Q: What surface does this binder cover on its target, the VapC9 PIN-like domain-containing protein from Candidatus Woesearchaeota archaeon?

A: It covers a patch of helices and strands where isoleucines and aromatic side chains lie among lysines and a few acidic residues. All the structures and binding effects discussed here are predicted by computation, and none is measured.

Q: The target sequence is: MKKIILDTNILLVPEKYKVDIFEEIKRICDFKYEIWILKQTIIELEKLKTEGKVADKRAASVGFSLIKSKDLKILSENEGYTDDIVVNLAKKGFIAVTQDKELKNRLKKIGAEYITLRQKKYLIIINKKVK

The starting design, a 94-residue minibinder, is: SELERLRRLLRALREKLRRIERSGAASNEEVLFLLVAAFILIDELEENGYPSEDLREAKSTLKSEIESPSEDPEEALKRAIEVVERVKEELERQ

What happens with E29D in the binder's second helix and I66L in its third?

A: The mutant scores below the starting design, which remains the incumbent, the best design so far. Binder Glu29 normally rests against target Trp36 and hydrogen-bonds to Ser76, while binder Ile66 meets target Ile43. The replacements shorten one side chain and move the branch point of the other, but the mutant has no reliable bound structure to show which matters.

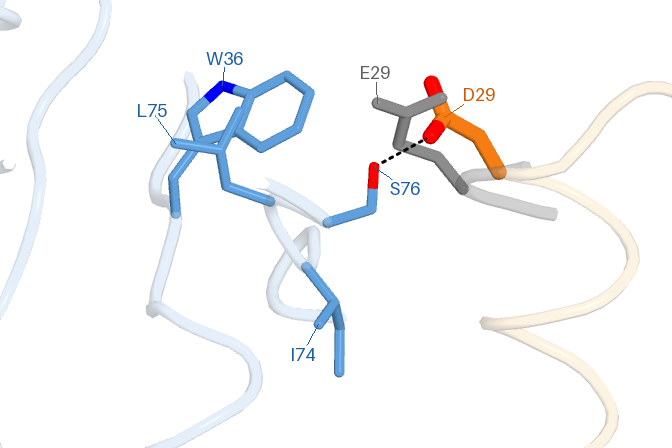
E29D near target Trp36, Ile74, Leu75 and Ser76, with the old side chain gray, the new one orange and target residues blue. The close-ups each come from a single predicted structure, whose polar contacts are dashed; the discussion ignores those that don't recur across predictions.

Q: How about I40V with I66V?

A: This is expected to be a weaker binder, so neither is kept. Binder Ile40 lies against target Phe64, and binder Ile66 against target Ile43. Valine is a carbon smaller and may fill these hydrophobic contacts less well, though the mutant's placement is uncertain.

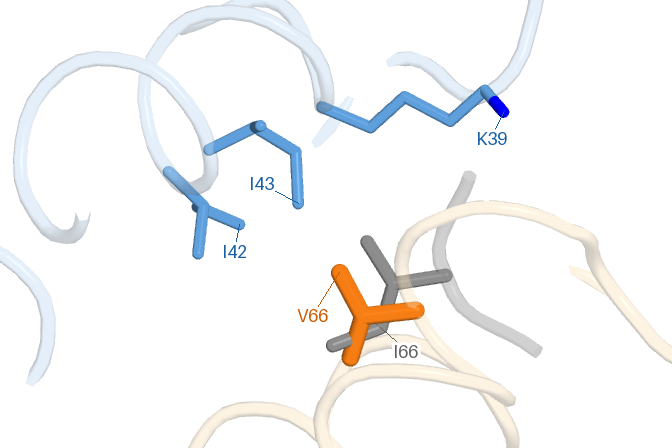
I66V beside target Lys39, Ile42 and Ile43.

Q: And N28D with E47Y, at opposite ends of the second helix?

A: The modelled interaction gets weaker, and the incumbent stays. Binder Asn28 only grazes target Ser76, whereas binder Glu47 forms a salt bridge with target Lys49. Tyrosine cannot supply that negative charge, a plausible cost that no dependable model of the mutant confirms.

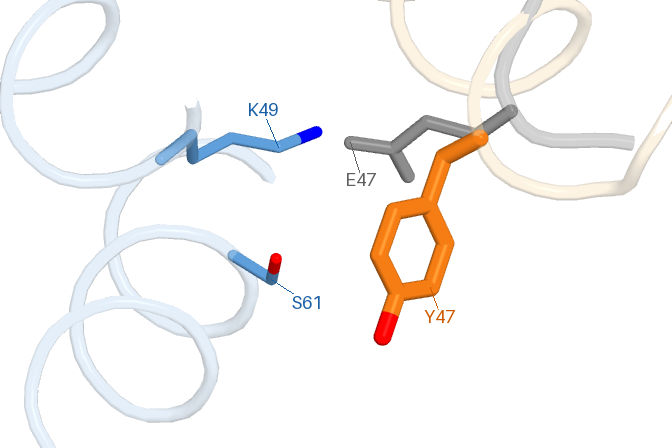
E47Y beside target Lys49 and Ser61.

Q: What do V36S and E47N do?

A: They score below the incumbent and are dropped. Binder Val36 sits against target Ile42 and Ile74, greasy surroundings for a small polar serine, and asparagine removes the charge facing target Lys49. Either could hurt, and the new contacts are unresolved.

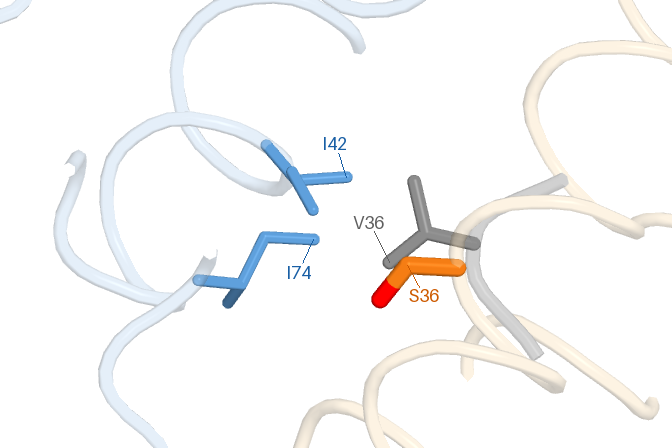
V36S beside target Ile42 and Ile74.

Q: What about E29Q with K63E, in the third helix?

A: The pair is expected to weaken binding and is set aside. Binder Lys63 lies along target Ile43 and pairs with Glu46, so a glutamate there may turn attraction into repulsion. Binder Gln29 could in principle still hydrogen-bond to target Ser76, but the mutant cannot be placed with confidence.

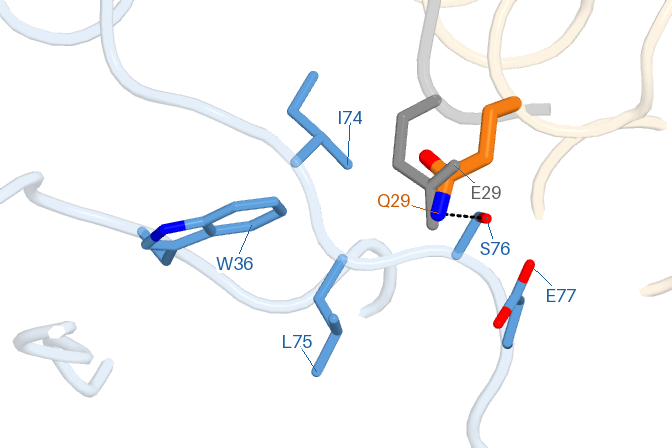
E29Q near target Trp36, Ile74, Leu75, Ser76 and Glu77.

Q: Suppose two charged residues become hydrophobic, with E29L and K59I?

A: That mutant scores below the incumbent and is discarded. Leucine cannot make binder Glu29's hydrogen bond to target Ser76, nor isoleucine binder Lys59's salt bridge to target Glu46. Those losses may explain the result, although the bound arrangement is unclear.

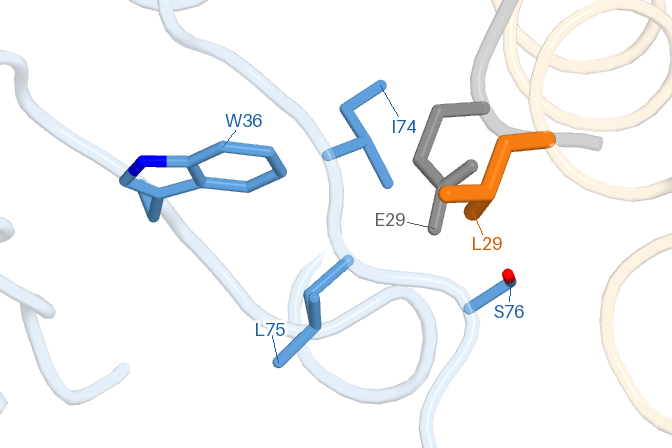
E29L laid onto the earlier design's pose, near target Trp36, Ile74, Leu75 and Ser76.

Q: How does L32H with K59Q fare?

A: The modelled interaction weakens, so the starting design holds. Binder Leu32 nestles against target Lys39, Ile74 and Ser76, where a more polar histidine ring may fit poorly. Glutamine also gives up the charge facing target Glu46. With no trustworthy pose, both explanations are tentative.

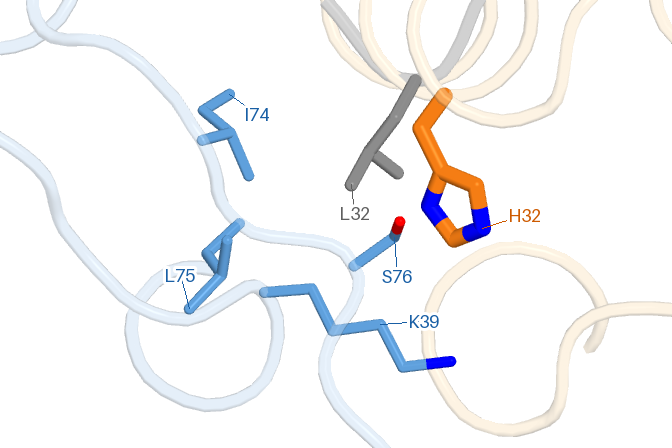
L32H laid onto the earlier design's pose, near target Lys39, Ile74, Leu75 and Ser76.

Q: And E29F with E67R?

A: It is expected to be a weaker binder and is not kept. Phenylalanine has no side-chain hydrogen bond to offer target Ser76. Binder Glu67 touches target Ile43 and makes a backbone hydrogen bond with Lys39, so arginine might bring positive charge too near that lysine. Where this mutant sits is uncertain.

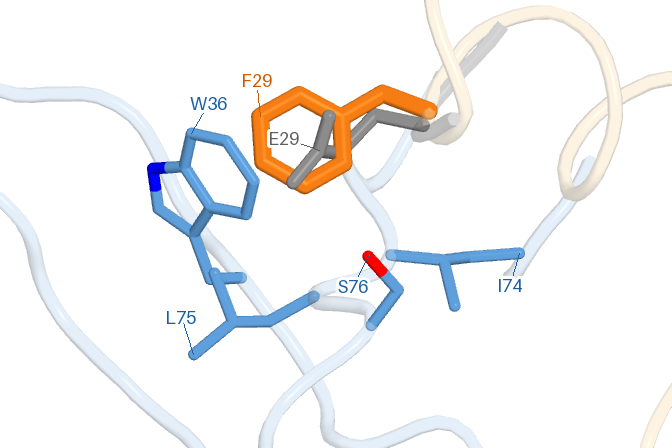
E29F laid onto the earlier design's pose, near target Trp36, Ile74, Leu75 and Ser76.

Q: What comes of R7E, in the first helix, with K63F?

A: The mutant scores far above the starting design and becomes the incumbent. Binder Phe63 gives up the lysine's salt bridge and lies against both target Ile43 and Glu46. Elsewhere, binder Glu44 gains a salt bridge to target Lys68 and binder Glu47 a hydrogen bond to target Ser61, while binder Phe39 and Lys59 lose some packing. A broad ring plausibly covers this surface better than lysine. Binder position 7 has no steady target contact before or after, but its charge reversal could also contribute.

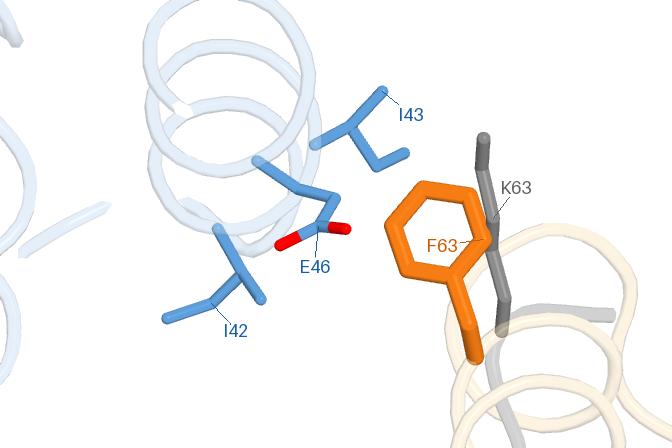
K63F beside target Ile42, Ile43 and Glu46.

Q: On that background, what about E29D with P69F?

A: The modelled interaction gets stronger, and both are carried forward. Binder Glu29 has only its hydrogen bond to target Ser76 at this stage. Asp29 bonds to both the side chain and backbone of that serine, and touches target Trp36 and Leu75. Binder Pro69 scarcely reaches target Lys39, whereas Phe69 rests on Ser76. Binder Phe33 and Ser70 gain contacts too, though binder Lys59 loses its salt bridge and Glu47 its hydrogen bond. Since E29D scores lower alongside I66L, the partner replacement or the background appears to matter.

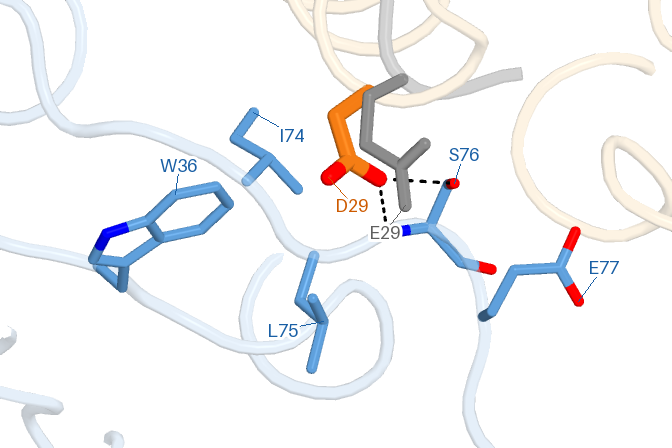
E29D near target Trp36, Ile74, Leu75, Ser76 and Glu77.

Q: What do F33R and S70E do?

A: They give what is expected to be a stronger binder, the new incumbent. Binder position 33 trades packing against target Ile74 for a salt bridge with Asp71, despite the like charge of target Lys73 nearby. Binder position 70 trades a hydrogen bond to target Ser76's backbone for a salt bridge with Lys39. Binder Phe69 leaves target Ser76, and binder Glu47 regains its bond to target Ser61. The new charge pairs seem to outweigh the losses.

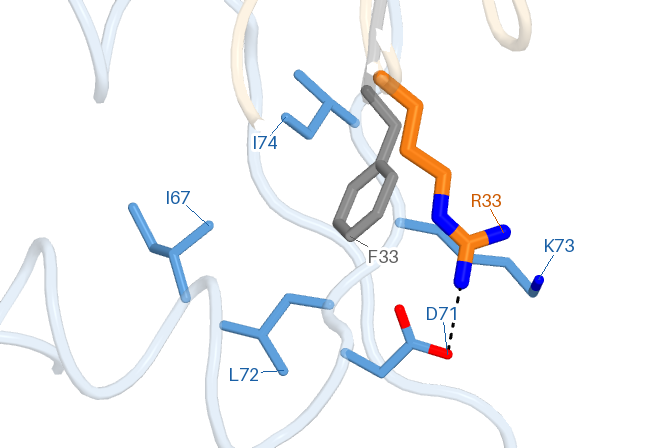
F33R near target Ile67, Asp71, Leu72, Lys73 and Ile74.

Q: And N28F with R33Q?

A: The mutant scores about level with the incumbent, which stays. Binder Phe28 only brushes target Ser76, as asparagine does. Binder Gln33 loses the salt bridge but escapes target Lys73, hydrogen-bonds to the backbone of target Leu72 and Ile74, and leans on Ile74. Binder Lys59 also pairs with target Glu46 again, so the exchange may be roughly even.

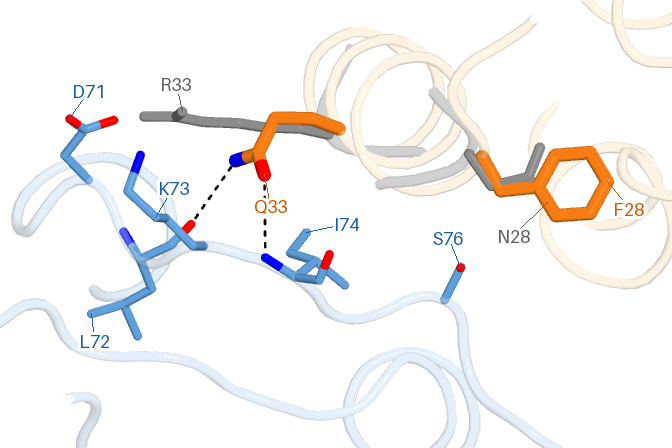
R33Q and N28F with target Asp71, Leu72, Lys73, Ile74 and Ser76.

Q: How about L32Y with R33K?

A: The modelled interaction gets much weaker, and both are dropped. Tyrosine may be too bulky for binder Leu32's place against target Lys39, Ile74 and Ser76. Lysine keeps the positive charge facing target Asp71, so suspicion falls more on the tyrosine, but neither is tested alone and no reliable pose emerges.

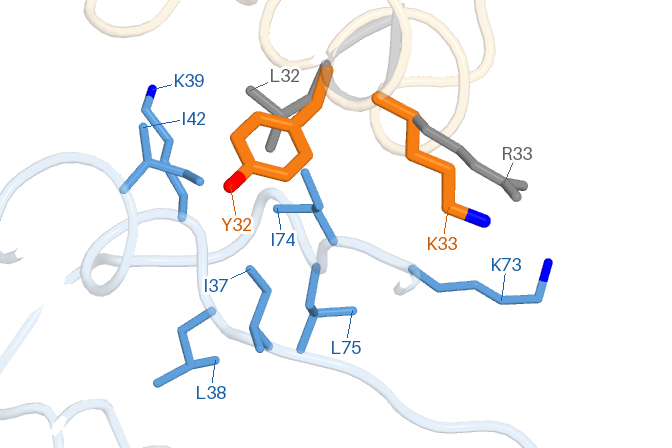
L32Y and R33K laid onto the earlier design's pose, near target Lys39, Ile42, Lys73 and Ile74.

Q: What happens with F63W and I66K?

A: This scores far below the incumbent and is discarded. Tryptophan may overfill the spot binder Phe63 occupies against target Ile43 and Glu46. Binder Ile66 makes a backbone hydrogen bond with target Lys39, so a lysine there could put like charges together. The mutant's structure is too uncertain to settle it.

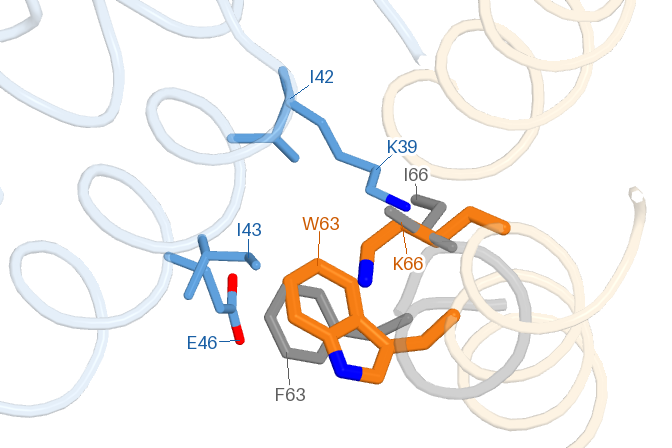
F63W and I66K near target Lys39, Ile42, Ile43 and Glu46.

Q: And R5E, in the first helix, with E47D?

A: The mutant is expected to be a stronger binder and takes over as incumbent. Binder Arg5 sits close to the like-charged target Lys68, whereas Glu5 forms a salt bridge with it. Binder Asp47 keeps the bridge to target Lys49 but loses the packing there and the bond to Ser61. Binder Asp43 and Glu44 settle against target Lys49 and Lys68 respectively, and binder Lys59 regains its bridge to target Glu46. Turning repulsion into attraction is a likely benefit, though it is not isolated.

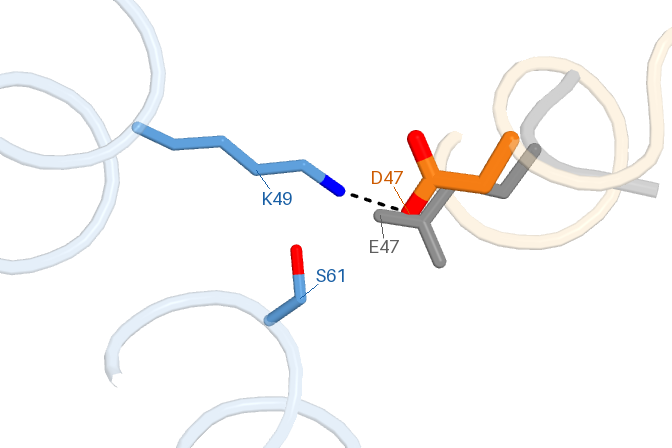
E47D beside target Lys49 and Ser61.

Q: What about E44K with D47L?

A: The modelled interaction gets weaker, so both acids stay. Binder Glu44 pairs with target Lys68, but Lys44 finds no steady partner. Binder Leu47 hardly reaches target Lys49, where aspartate makes a salt bridge, and the bridge from binder Lys59 goes too. This suggests that the target's lysines are best met by negative charge.

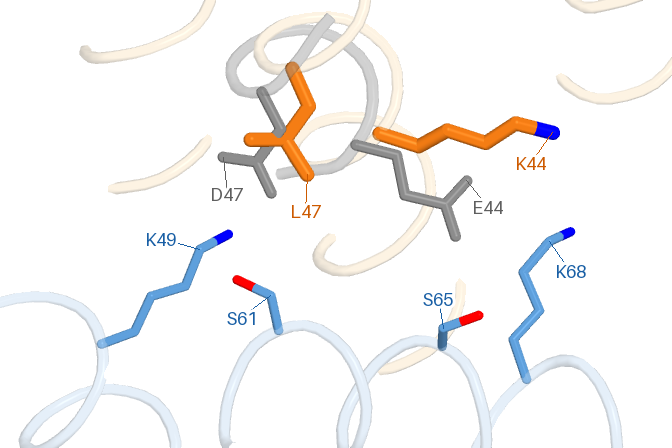
D47L and E44K with target Lys49, Ser61, Ser65 and Lys68.

Q: How does N48R with K59Y compare?

A: Predicted binding is about the same, and the incumbent holds. Binder position 48 makes no lasting target contact either way. Binder Tyr59 replaces the salt bridge to target Glu46 with a hydrogen bond and packing against the same residue, which may be an adequate substitute.

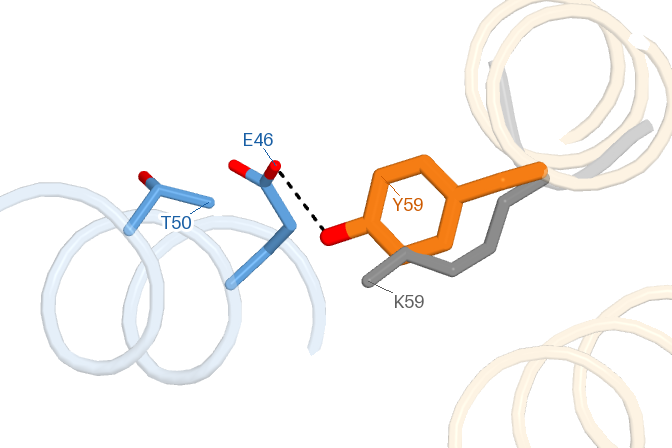
K59Y beside target Glu46 and Thr50.

Q: And K59F with F63I?

A: That mutant scores far below the incumbent and is dropped. Binder Phe59, with neither lysine's charge nor tyrosine's hydroxyl, loses hold of target Glu46. Binder Ile63 still touches that glutamate but no longer reaches target Ile43, and binder Asp29 slips off target Leu75. Both replacements may share in the decline.

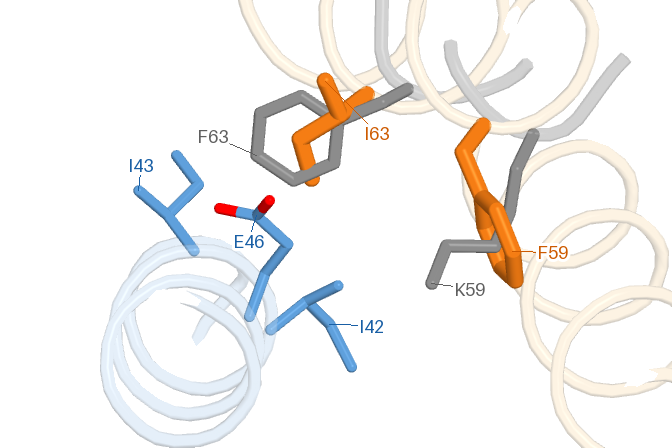
F63I and K59F near target Ile42, Ile43 and Glu46.

Q: What do R33N and D43Y do?

A: The modelled interaction is essentially unchanged, so neither is adopted. Binder Asn33 exchanges the bridge to target Asp71 for packing against Ile74 and a hydrogen bond to its backbone. Binder Tyr43 loses aspartate's bridge to target Lys49, but replaces repulsion from target Glu46 with a hydrogen bond and lies against Glu46, Lys49 and Phe64. Binder Lys59 loses its bridge as well. Gains and losses appear to cancel.

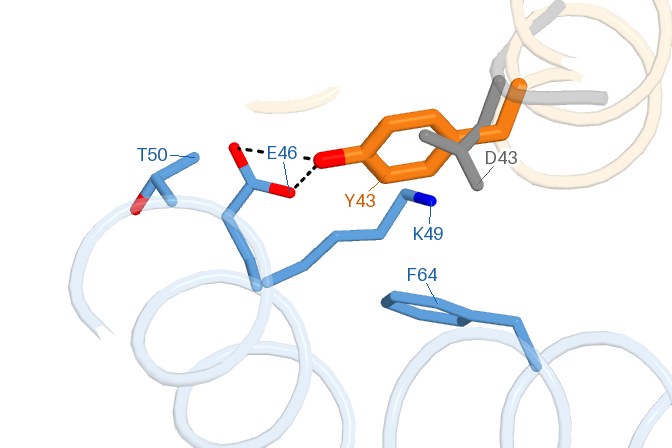
D43Y near target Glu46, Lys49, Thr50 and Phe64.

Q: Which design is best overall?

A: The one carrying R5E, R7E, E29D, F33R, E47D, K63F, P69F and S70E. It scores far above the start, and its interface is predicted with confidence. Its sequence is: SELEELERLLRALREKLRRIERSGAASNDEVLRLLVAAFILIDELEDNGYPSEDLREAKSTLFSEIESFEEDPEEALKRAIEVVERVKEELERQ

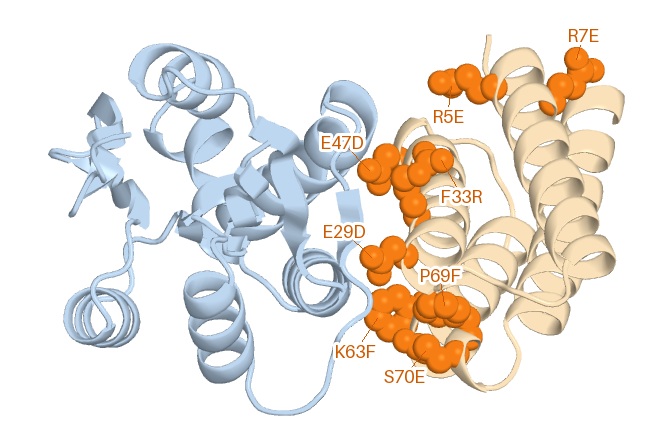
The final complex, with the target pale blue, the binder pale orange and side chains that differ from the start as orange spheres.

Q: So what does this target want from a binder?

A: The predictions favor a hydrophobic center on the binder's second and third helices. Binder Leu32 and Val36 cover target Ile74, binder Phe39 and Ile40 cover target Phe64, and binder Phe63 covers target Ile43 and Glu46.

Around that center they favor acids facing the target's lysines: binder Glu5 and Glu44 for Lys68, binder Asp43 and Asp47 for Lys49, and binder Glu70 for Lys39. Binder Asp29 hydrogen-bonds to target Ser76, while binder Arg33 and Lys59 meet target Asp71 and Glu46. Neutral hydrogen-bonding side chains seem tolerated in places: glutamine or asparagine at binder position 33, and tyrosine at 43 or 59.

The predictions disfavor mutants with rings at binder position 32, smaller side chains at 36 or 40, no acid at 44 or 47, purely hydrophobic residues at 59, or replacements of Phe63 or Ile66. Because the replacements all come in pairs, each single-position preference is an inference.